# Mutating a minibinder against ThiS

The target is the thiamine biosynthesis protein ThiS from Eubacteriales.

Target sequence: MRATVNGVPVELPEVTPLLAFLAERKLDPAVIVIEYNGQILHRDRWPDTCISDGDTLEILSFVGGG

Starting binder: GPPYYRRFARGKIIEVLSPTRVRLFALVQEENEDGDFSEPKEEEIDVIISPELLEEIRKGPKFREFELEGDRVVKVKKAYRQVQ

The two are predicted to dock like this:
């Protein structure tokens, strides 16, 4: 299946839990914000969200405090 | 005396409430007197912002760092990167 992450096509073997995707890419959840299909995805929804065929994600990391 | 309070909201405007008030969705941190930051907390907050800063935001990226004094935006700058 194919999703788009930050404008780049990403092939995934199957429907992928969002948190597993973030962990594989070593993304720190504490400092990122996600738009899922054009909408802010509040953090409390992340455990119940999967990346499926045709999904679009914008993942933004805020550069450190300082 | 206590340090000045600096808060940084890293996120975007999700609603314009009036010409001078907006709702932000953001990761919010406070900086203490020693330069240490609190843990980021995901929040929706209503803030006061000048029309001039609103126009600046409209002309550029939607995700920003908002520096706050109380509930008022005093500075807006870039502070994010897209992650691959």
């Amino acid at each position: 299946m194919r999703a788009t992450v930050n404008g780049v096509p990403v092939e995934l073997p199957e429907v992928t839990p969002l948190l597993a995707f973030l962990a594989e890419r070593k993304l720190d959840p504490a400092v990122i914000v996600i738009e899922y299909n054009g909408q802010i995805l509040h953090r409390d929804r992340w455990p119940d969200t999967c990346i499926s065929d045709g999904d679009t994600l914008e993942i933004l990391s805020f550069v450190g405090g300082g | 005396g206590p340090p000045y309070y600096r808060r940084f909201a890293r996120g975007k405007i999700i609603e314009v409430l009036s010409p001078t008030r907006v709702r932000l969705f953001a990761l919010v941190q406070e900086e203490n007197e020693d330069g240490d930051f609190s843990e980021p907390k995901e929040e929706e907050i209503d803030v006061i912002i000048s029309p001039e800063l609103l126009e600046e935001i409209r002309k550029g990226p939607k995700f920003r760092e908002f520096e706050l004094e109380g509930d008022r935006v005093v500075k807006v700058k870039k502070a994010y990167r897209q992650v691959q």

All structures and effects described here come from computation, not from experiment.

## F8Y, F25W and D34N

Q: Binder F25, on strand 2, rests against target V33, I40 and H42, while binder F8 and D34 have no steady target contact. Does the binder bind better with F8Y, F25W and D34N?

A: No, it is predicted to bind worse, so the starting binder remains the parent sequence. W25 keeps the packing and adds a hydrogen bond to target H42, but binder E44 loses its own bond to that histidine. Y8 and N34 stay uninvolved. The new bond may merely replace an old one, though no mutation is isolated.

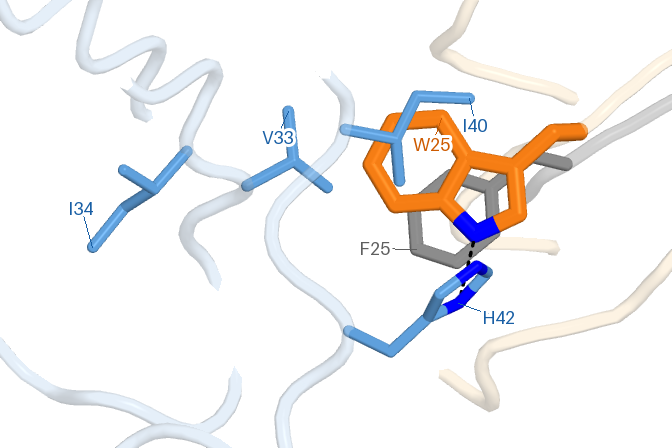
F25W beside target V33, I40 and H42, with the old side chain gray, the new one orange and target residues blue. In every panel, a dashed line is a polar contact in that particular model; the text goes by what most predictions agree on, which may be fewer bonds.

## K12R

Q: Binder K12, on strand 1, forms a salt bridge with target E35 and leans on target I40. What's the verdict on K12R?

A: Neutral: predicted binding is about the same, and the parent sequence stays. Arginine, also long and positively charged, makes the same contacts.

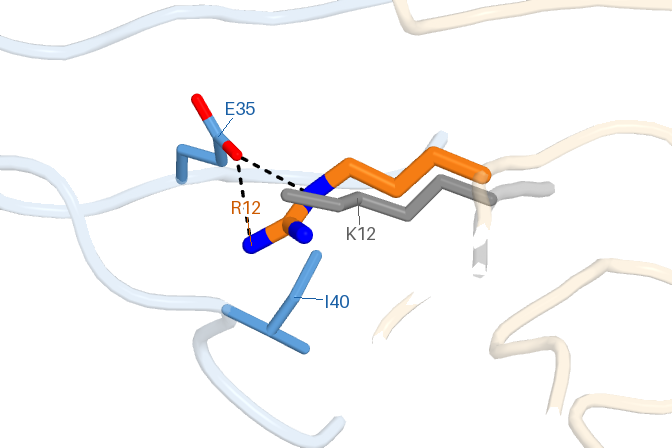
K12R with target E35 and I40.

## L27F, R81K and V83L

Q: Binder L27, on strand 2, touches target V31, V33 and F62. In the binder's tail, R81 and V83 pair their backbones with target S61 and I59. What do L27F, R81K and V83L do to affinity?

A: They lower predicted affinity sharply and are dropped. No reliable bound arrangement emerges, so there are no new contacts to inspect. Phenylalanine may be too bulky here, but either tail mutation could also be responsible.

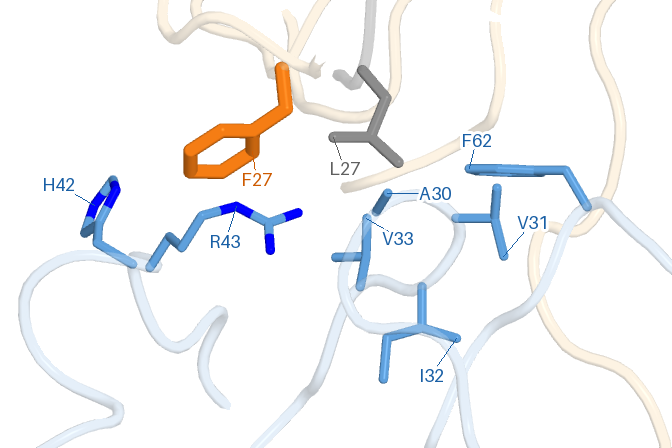
L27F near target V31, V33 and F62.

## R10L, F37L and Q82A

Q: Binder R10, on strand 1, touches target F62, and the binder's loop residue F37 has no lasting contact. Binder Q82 lies against target N6 and L60 and hydrogen-bonds to E58. With R10L, F37L and Q82A, would binding get stronger?

A: Yes, it is predicted to get stronger, and this mutant becomes the parent sequence. The binder shifts on the target. L10 nestles against target V33, L60, S61 and F62, a largely nonpolar patch suited to leucine. L37 reaches target G65, and binder F8 now meets target F62, G64 and G65. A82 pairs its backbone with target I59, as binder V83 did before, suggesting that the tail has slid by one residue. This mutant alone cannot apportion the credit.

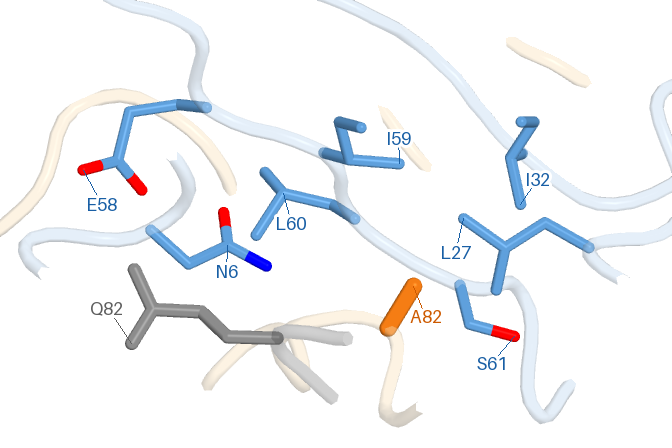
Q82A among target N6, E58, I59 and L60.

## L10R

Q: Binder L10 sits against target V33, L60, S61 and F62. Does restoring arginine with L10R undermine the parent sequence's hold on the target?

A: Yes, it badly undermines predicted binding, so leucine stays. R10 touches only target F62, and binder F8 loses its target contacts. This single reversal shows that L10 matters in this parent, probably because a charged side chain fits the nonpolar patch poorly.

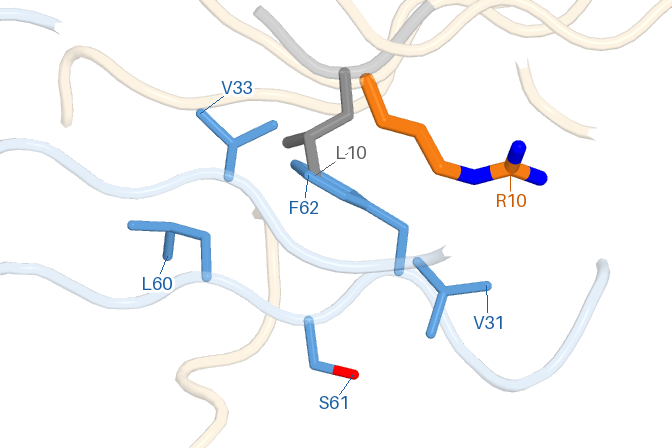
L10R with target V33, L60, S61 and F62.

## L37W, E65A and A79M

Q: Binder L37 touches target G65, and binder A79 touches target L60. Binder E65, on strand 4, hydrogen-bonds to the backbone of target V63 and G64. Would the mutant with L37W, E65A and A79M bind less well than the parent sequence?

A: Yes, far less well by prediction, and it is discarded. The complex cannot be modelled with confidence. Alanine cannot make glutamate's side-chain hydrogen bonds, and the larger residues might crowd the interface, but these possibilities cannot be separated.

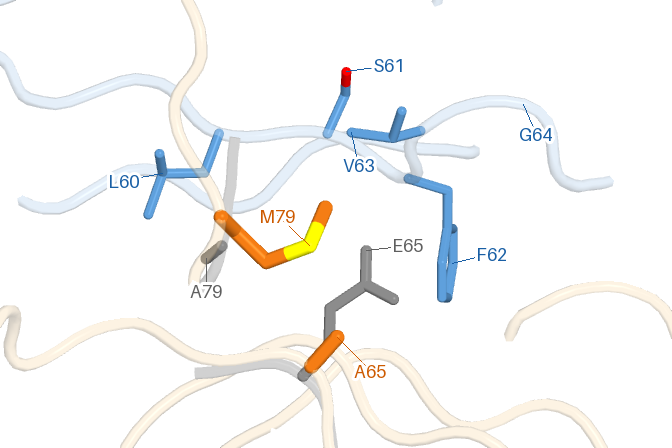
E65A and A79M near target L60, F62, V63 and G64.

## F25R, Y80F and A82P

Q: Binder F25 touches target I40 and H42, while binder Y80 and A82 pair their backbones with target S61 and I59. Does the binder bind better with F25R, Y80F and A82P?

A: No, predicted binding is much worse, and the parent sequence stands. R25 adds a hydrogen bond to target H42, and F80 preserves its backbone pairing. P82 still packs against target I59 but loses the backbone bond. Proline has no amide hydrogen to donate, making it a plausible, though unproven, cause.

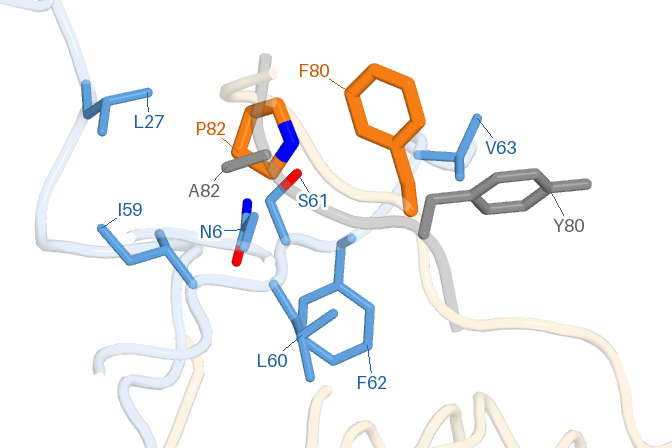
A82P and Y80F along target I59, L60, S61 and V63.

## K12R with L10, L37 and A82 in place

Q: In the current parent sequence, binder K12 still pairs with target E35 and touches I40. What's the verdict on K12R here?

A: Very favourable: predicted binding improves greatly, and R12 is carried forward. Its partners are the same as lysine's, while elsewhere binder Q29 gains a hydrogen bond to the backbone of target G65. Arginine may suit the shifted binder better, but the contacts don't explain so large a gain. A mutation that is neutral in one parent can matter in another.

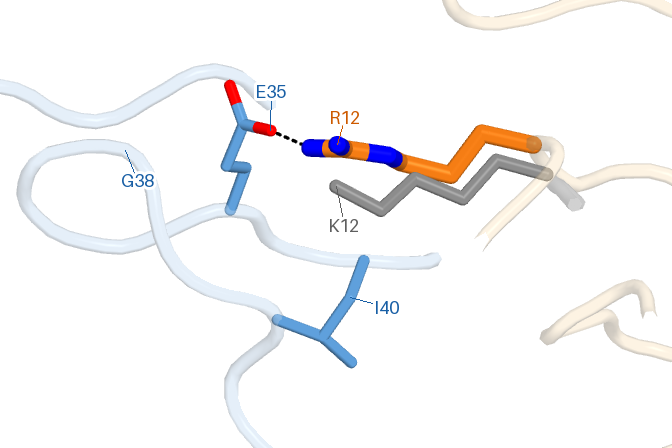
K12R beside target E35, G38 and I40.

## F8D

Q: Binder F8, on strand 1, covers target F62, G64 and G65. What does F8D do to affinity?

A: It lowers predicted affinity, so F8 stays. D8 reaches only target F62, and binder Q29 and E65 lose hydrogen bonds to the target's glycines. A broad ring can lie against exposed glycine backbone, which a short, charged aspartate probably cannot cover.

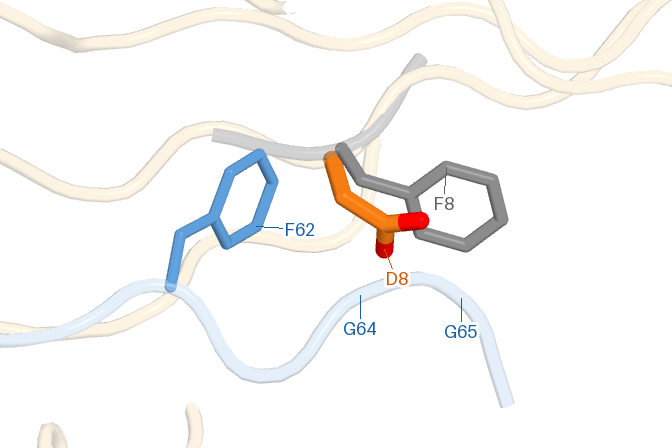
F8D with target F62, G64 and G65.

## L37E

Q: Binder L37 reaches from its loop to target G65. If the binder carried L37E, would binding get stronger?

A: No, it is predicted to weaken greatly, and leucine is kept. E37 finds no stable partner, and binder Q29 loses its bond to target G65. Leucine may help hold the target's flexible tail, whereas glutamate probably prefers water.

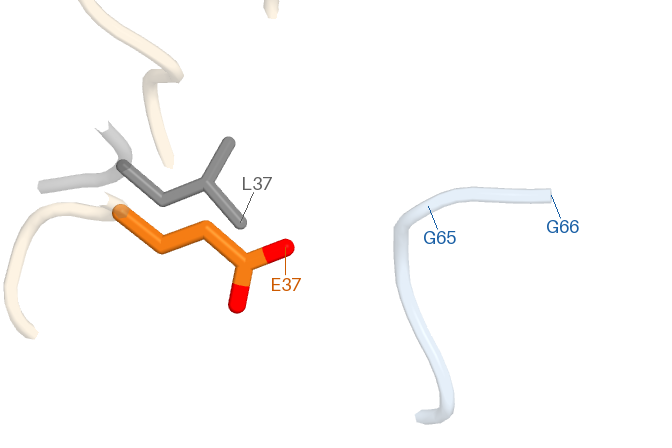
L37E near target G65 and G66.

## R21T, Q29K and K62R

Q: On binder strand 2, R21 has no steady target contact, while Q29 touches target F62 and hydrogen-bonds to G65. Binder K62 forms a salt bridge with target E35. Do R21T, Q29K and K62R undermine what the parent sequence does well?

A: Yes, they weaken predicted binding and are not kept. T21 stays uninvolved and R62 preserves the salt bridge, but K29 lacks the bond to target G65, and binder F8 loses its contacts. That casts suspicion on Q29K without isolating it.

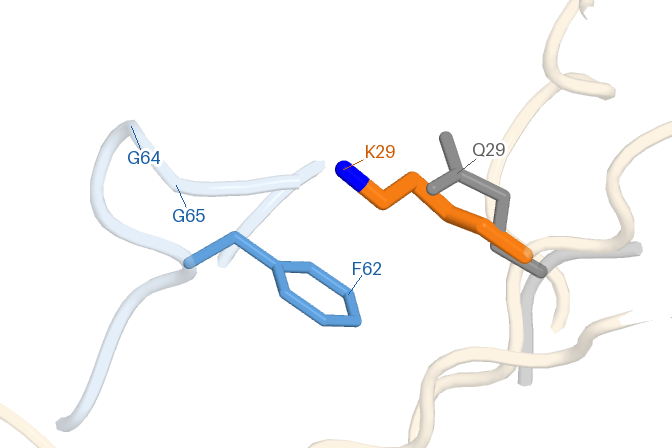
Q29K beside target F62, G64 and G65.

## V83D

Q: Binder V83, next to the end of the chain, touches target V5 and L27. Would the V83D mutant bind less well than the parent sequence?

A: No, it is expected to bind about as well, and the parent is unchanged. D83 only grazes target V5 and N6. Losing the valine's packing seems to cost little, perhaps because a charge at this edge can stay in water.

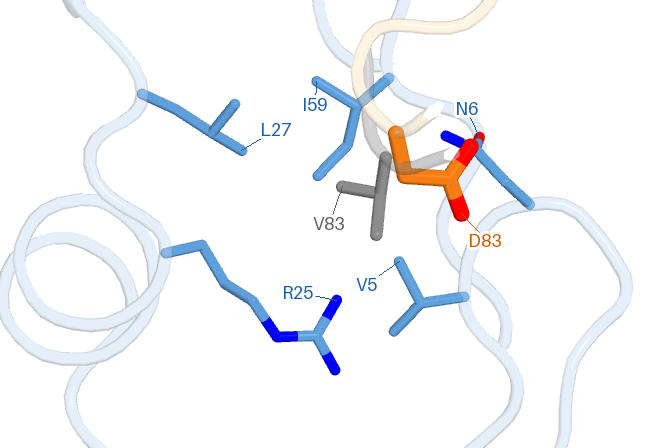
V83D near target V5, N6 and L27.

## R81E

Q: Binder R81 forms a salt bridge with target E58 and hydrogen-bonds to the backbone of target N6. Does the binder bind better with R81E?

A: No, predicted binding is far worse, so arginine stays. E81 still touches target N6 but loses both bonds and puts a negative charge beside target E58. Turning attraction into repulsion likely explains the drop.

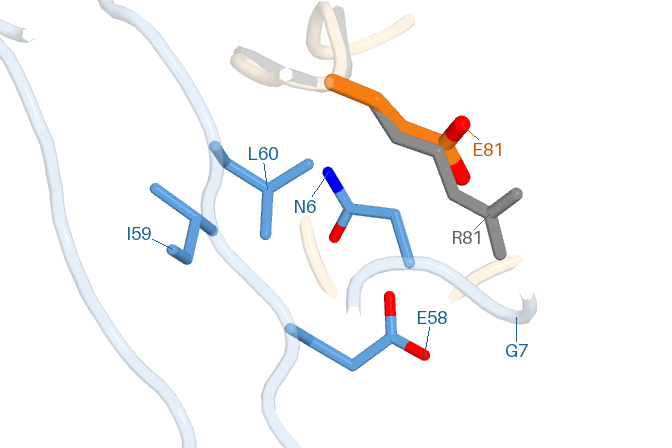
R81E with target N6 and E58.

## A79S

Q: Binder A79, in the tail, rests on target L60. What's the verdict on A79S?

A: Neutral, with predicted binding essentially unchanged, and alanine is retained. S79 only brushes target L60, while binder Y80 picks up a contact with target V63. Another small residue appears acceptable here, even a polar one.

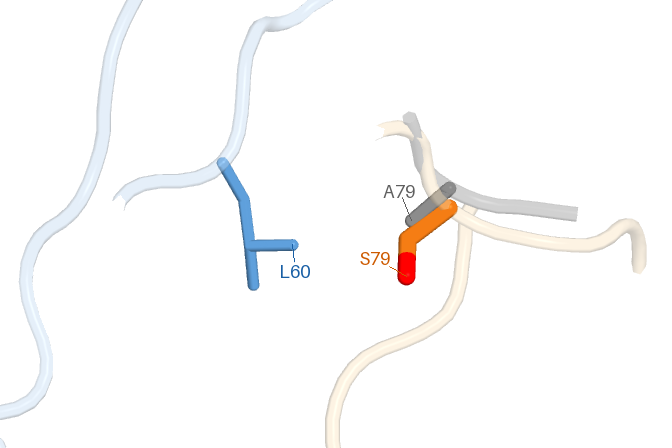
A79S beside target L60.

## L10M, P40F and Y80M

Q: Binder L10 touches target V33, L60, S61 and F62. The binder's loop residue P40 meets target F62, and binder Y80 pairs its backbone with target S61. What do L10M, P40F and Y80M do to affinity?

A: They lower predicted affinity and are set aside. M10 and M80 keep the same partners, and F40 reaches further, to target V31 and G64. However, binder Q29 comes away from target F62, and binder E65 from target V63. The added ring may displace useful neighbours, though the cause remains unresolved.

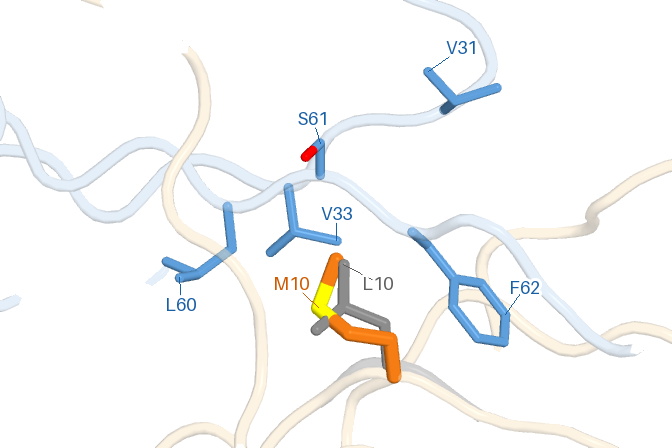
L10M among target V33, L60, S61 and F62.

## L27A, E42W and E65I

Q: Binder L27 lies on target V31, I32 and V33. Binder E42, on strand 3, forms a salt bridge with target R43, and binder E65 bonds to the backbone of target V63 and G64. With L27A, E42W and E65I, would binding get stronger?

A: No, it is predicted to weaken greatly, and the parent sequence stays. No dependable model of the complex results. The mutant shrinks a nonpolar contact and removes both carboxylates, any of which could matter.

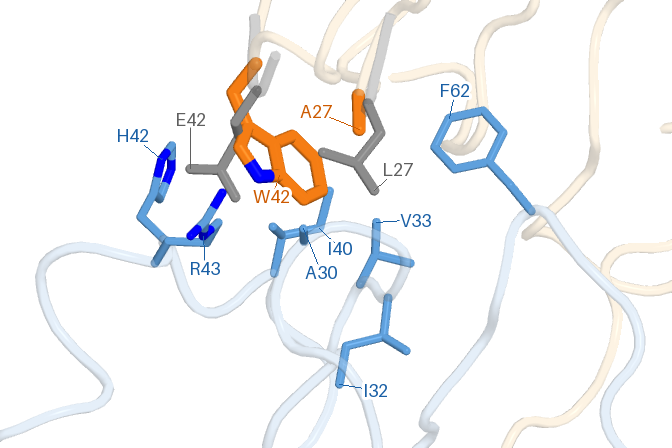
L27A and E42W near target I32, V33, H42 and R43.

## What this target wants from a binder

The best design carries R10L, K12R, F37L and Q82A, and is predicted to bind far better than the starting binder.

Final binder: GPPYYRRFALGRIIEVLSPTRVRLFALVQEENEDGDLSEPKEEEIDVIISPELLEEIRKGPKFREFELEGDRVVKVKKAYRAVQ

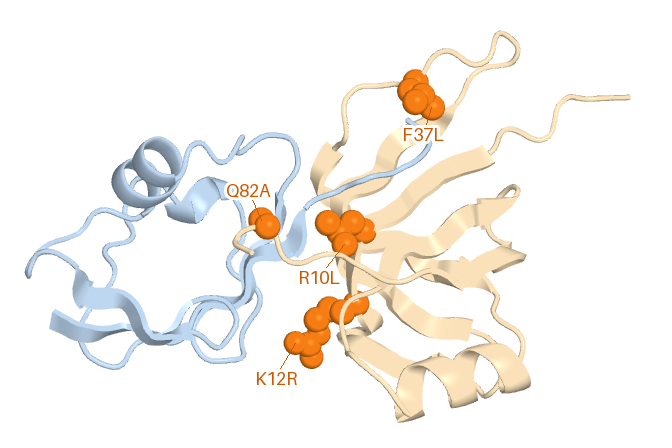
The final complex, with the target pale blue, the binder pale orange and the side chains that differ from the start as orange spheres.

The predictions favor nonpolar cover for target V33, L60 and F62 and the glycine tail beyond. Binder L10, F8 and L37 provide it, and a charged replacement at any of them weakens modelled binding. Binder F25, L27 and F63 extend the nonpolar surface, though none is tested alone.

They also favor positive side chains facing the target's acids: binder R12 at target E35, and binder R81 at target E58, where a negative charge should be avoided. Binder E42 pairs with target R43, and binder Q29 and E65 hydrogen-bond to the backbone of the target's tail. These look worth preserving, although they change only alongside other mutations.

Finally, the favored design pairs the backbone of binder Y80 and A82 with target S61 and I59, which makes proline at binder position 82 a risk. Binder positions 79 and 83 are more forgiving, tolerating serine and aspartate respectively.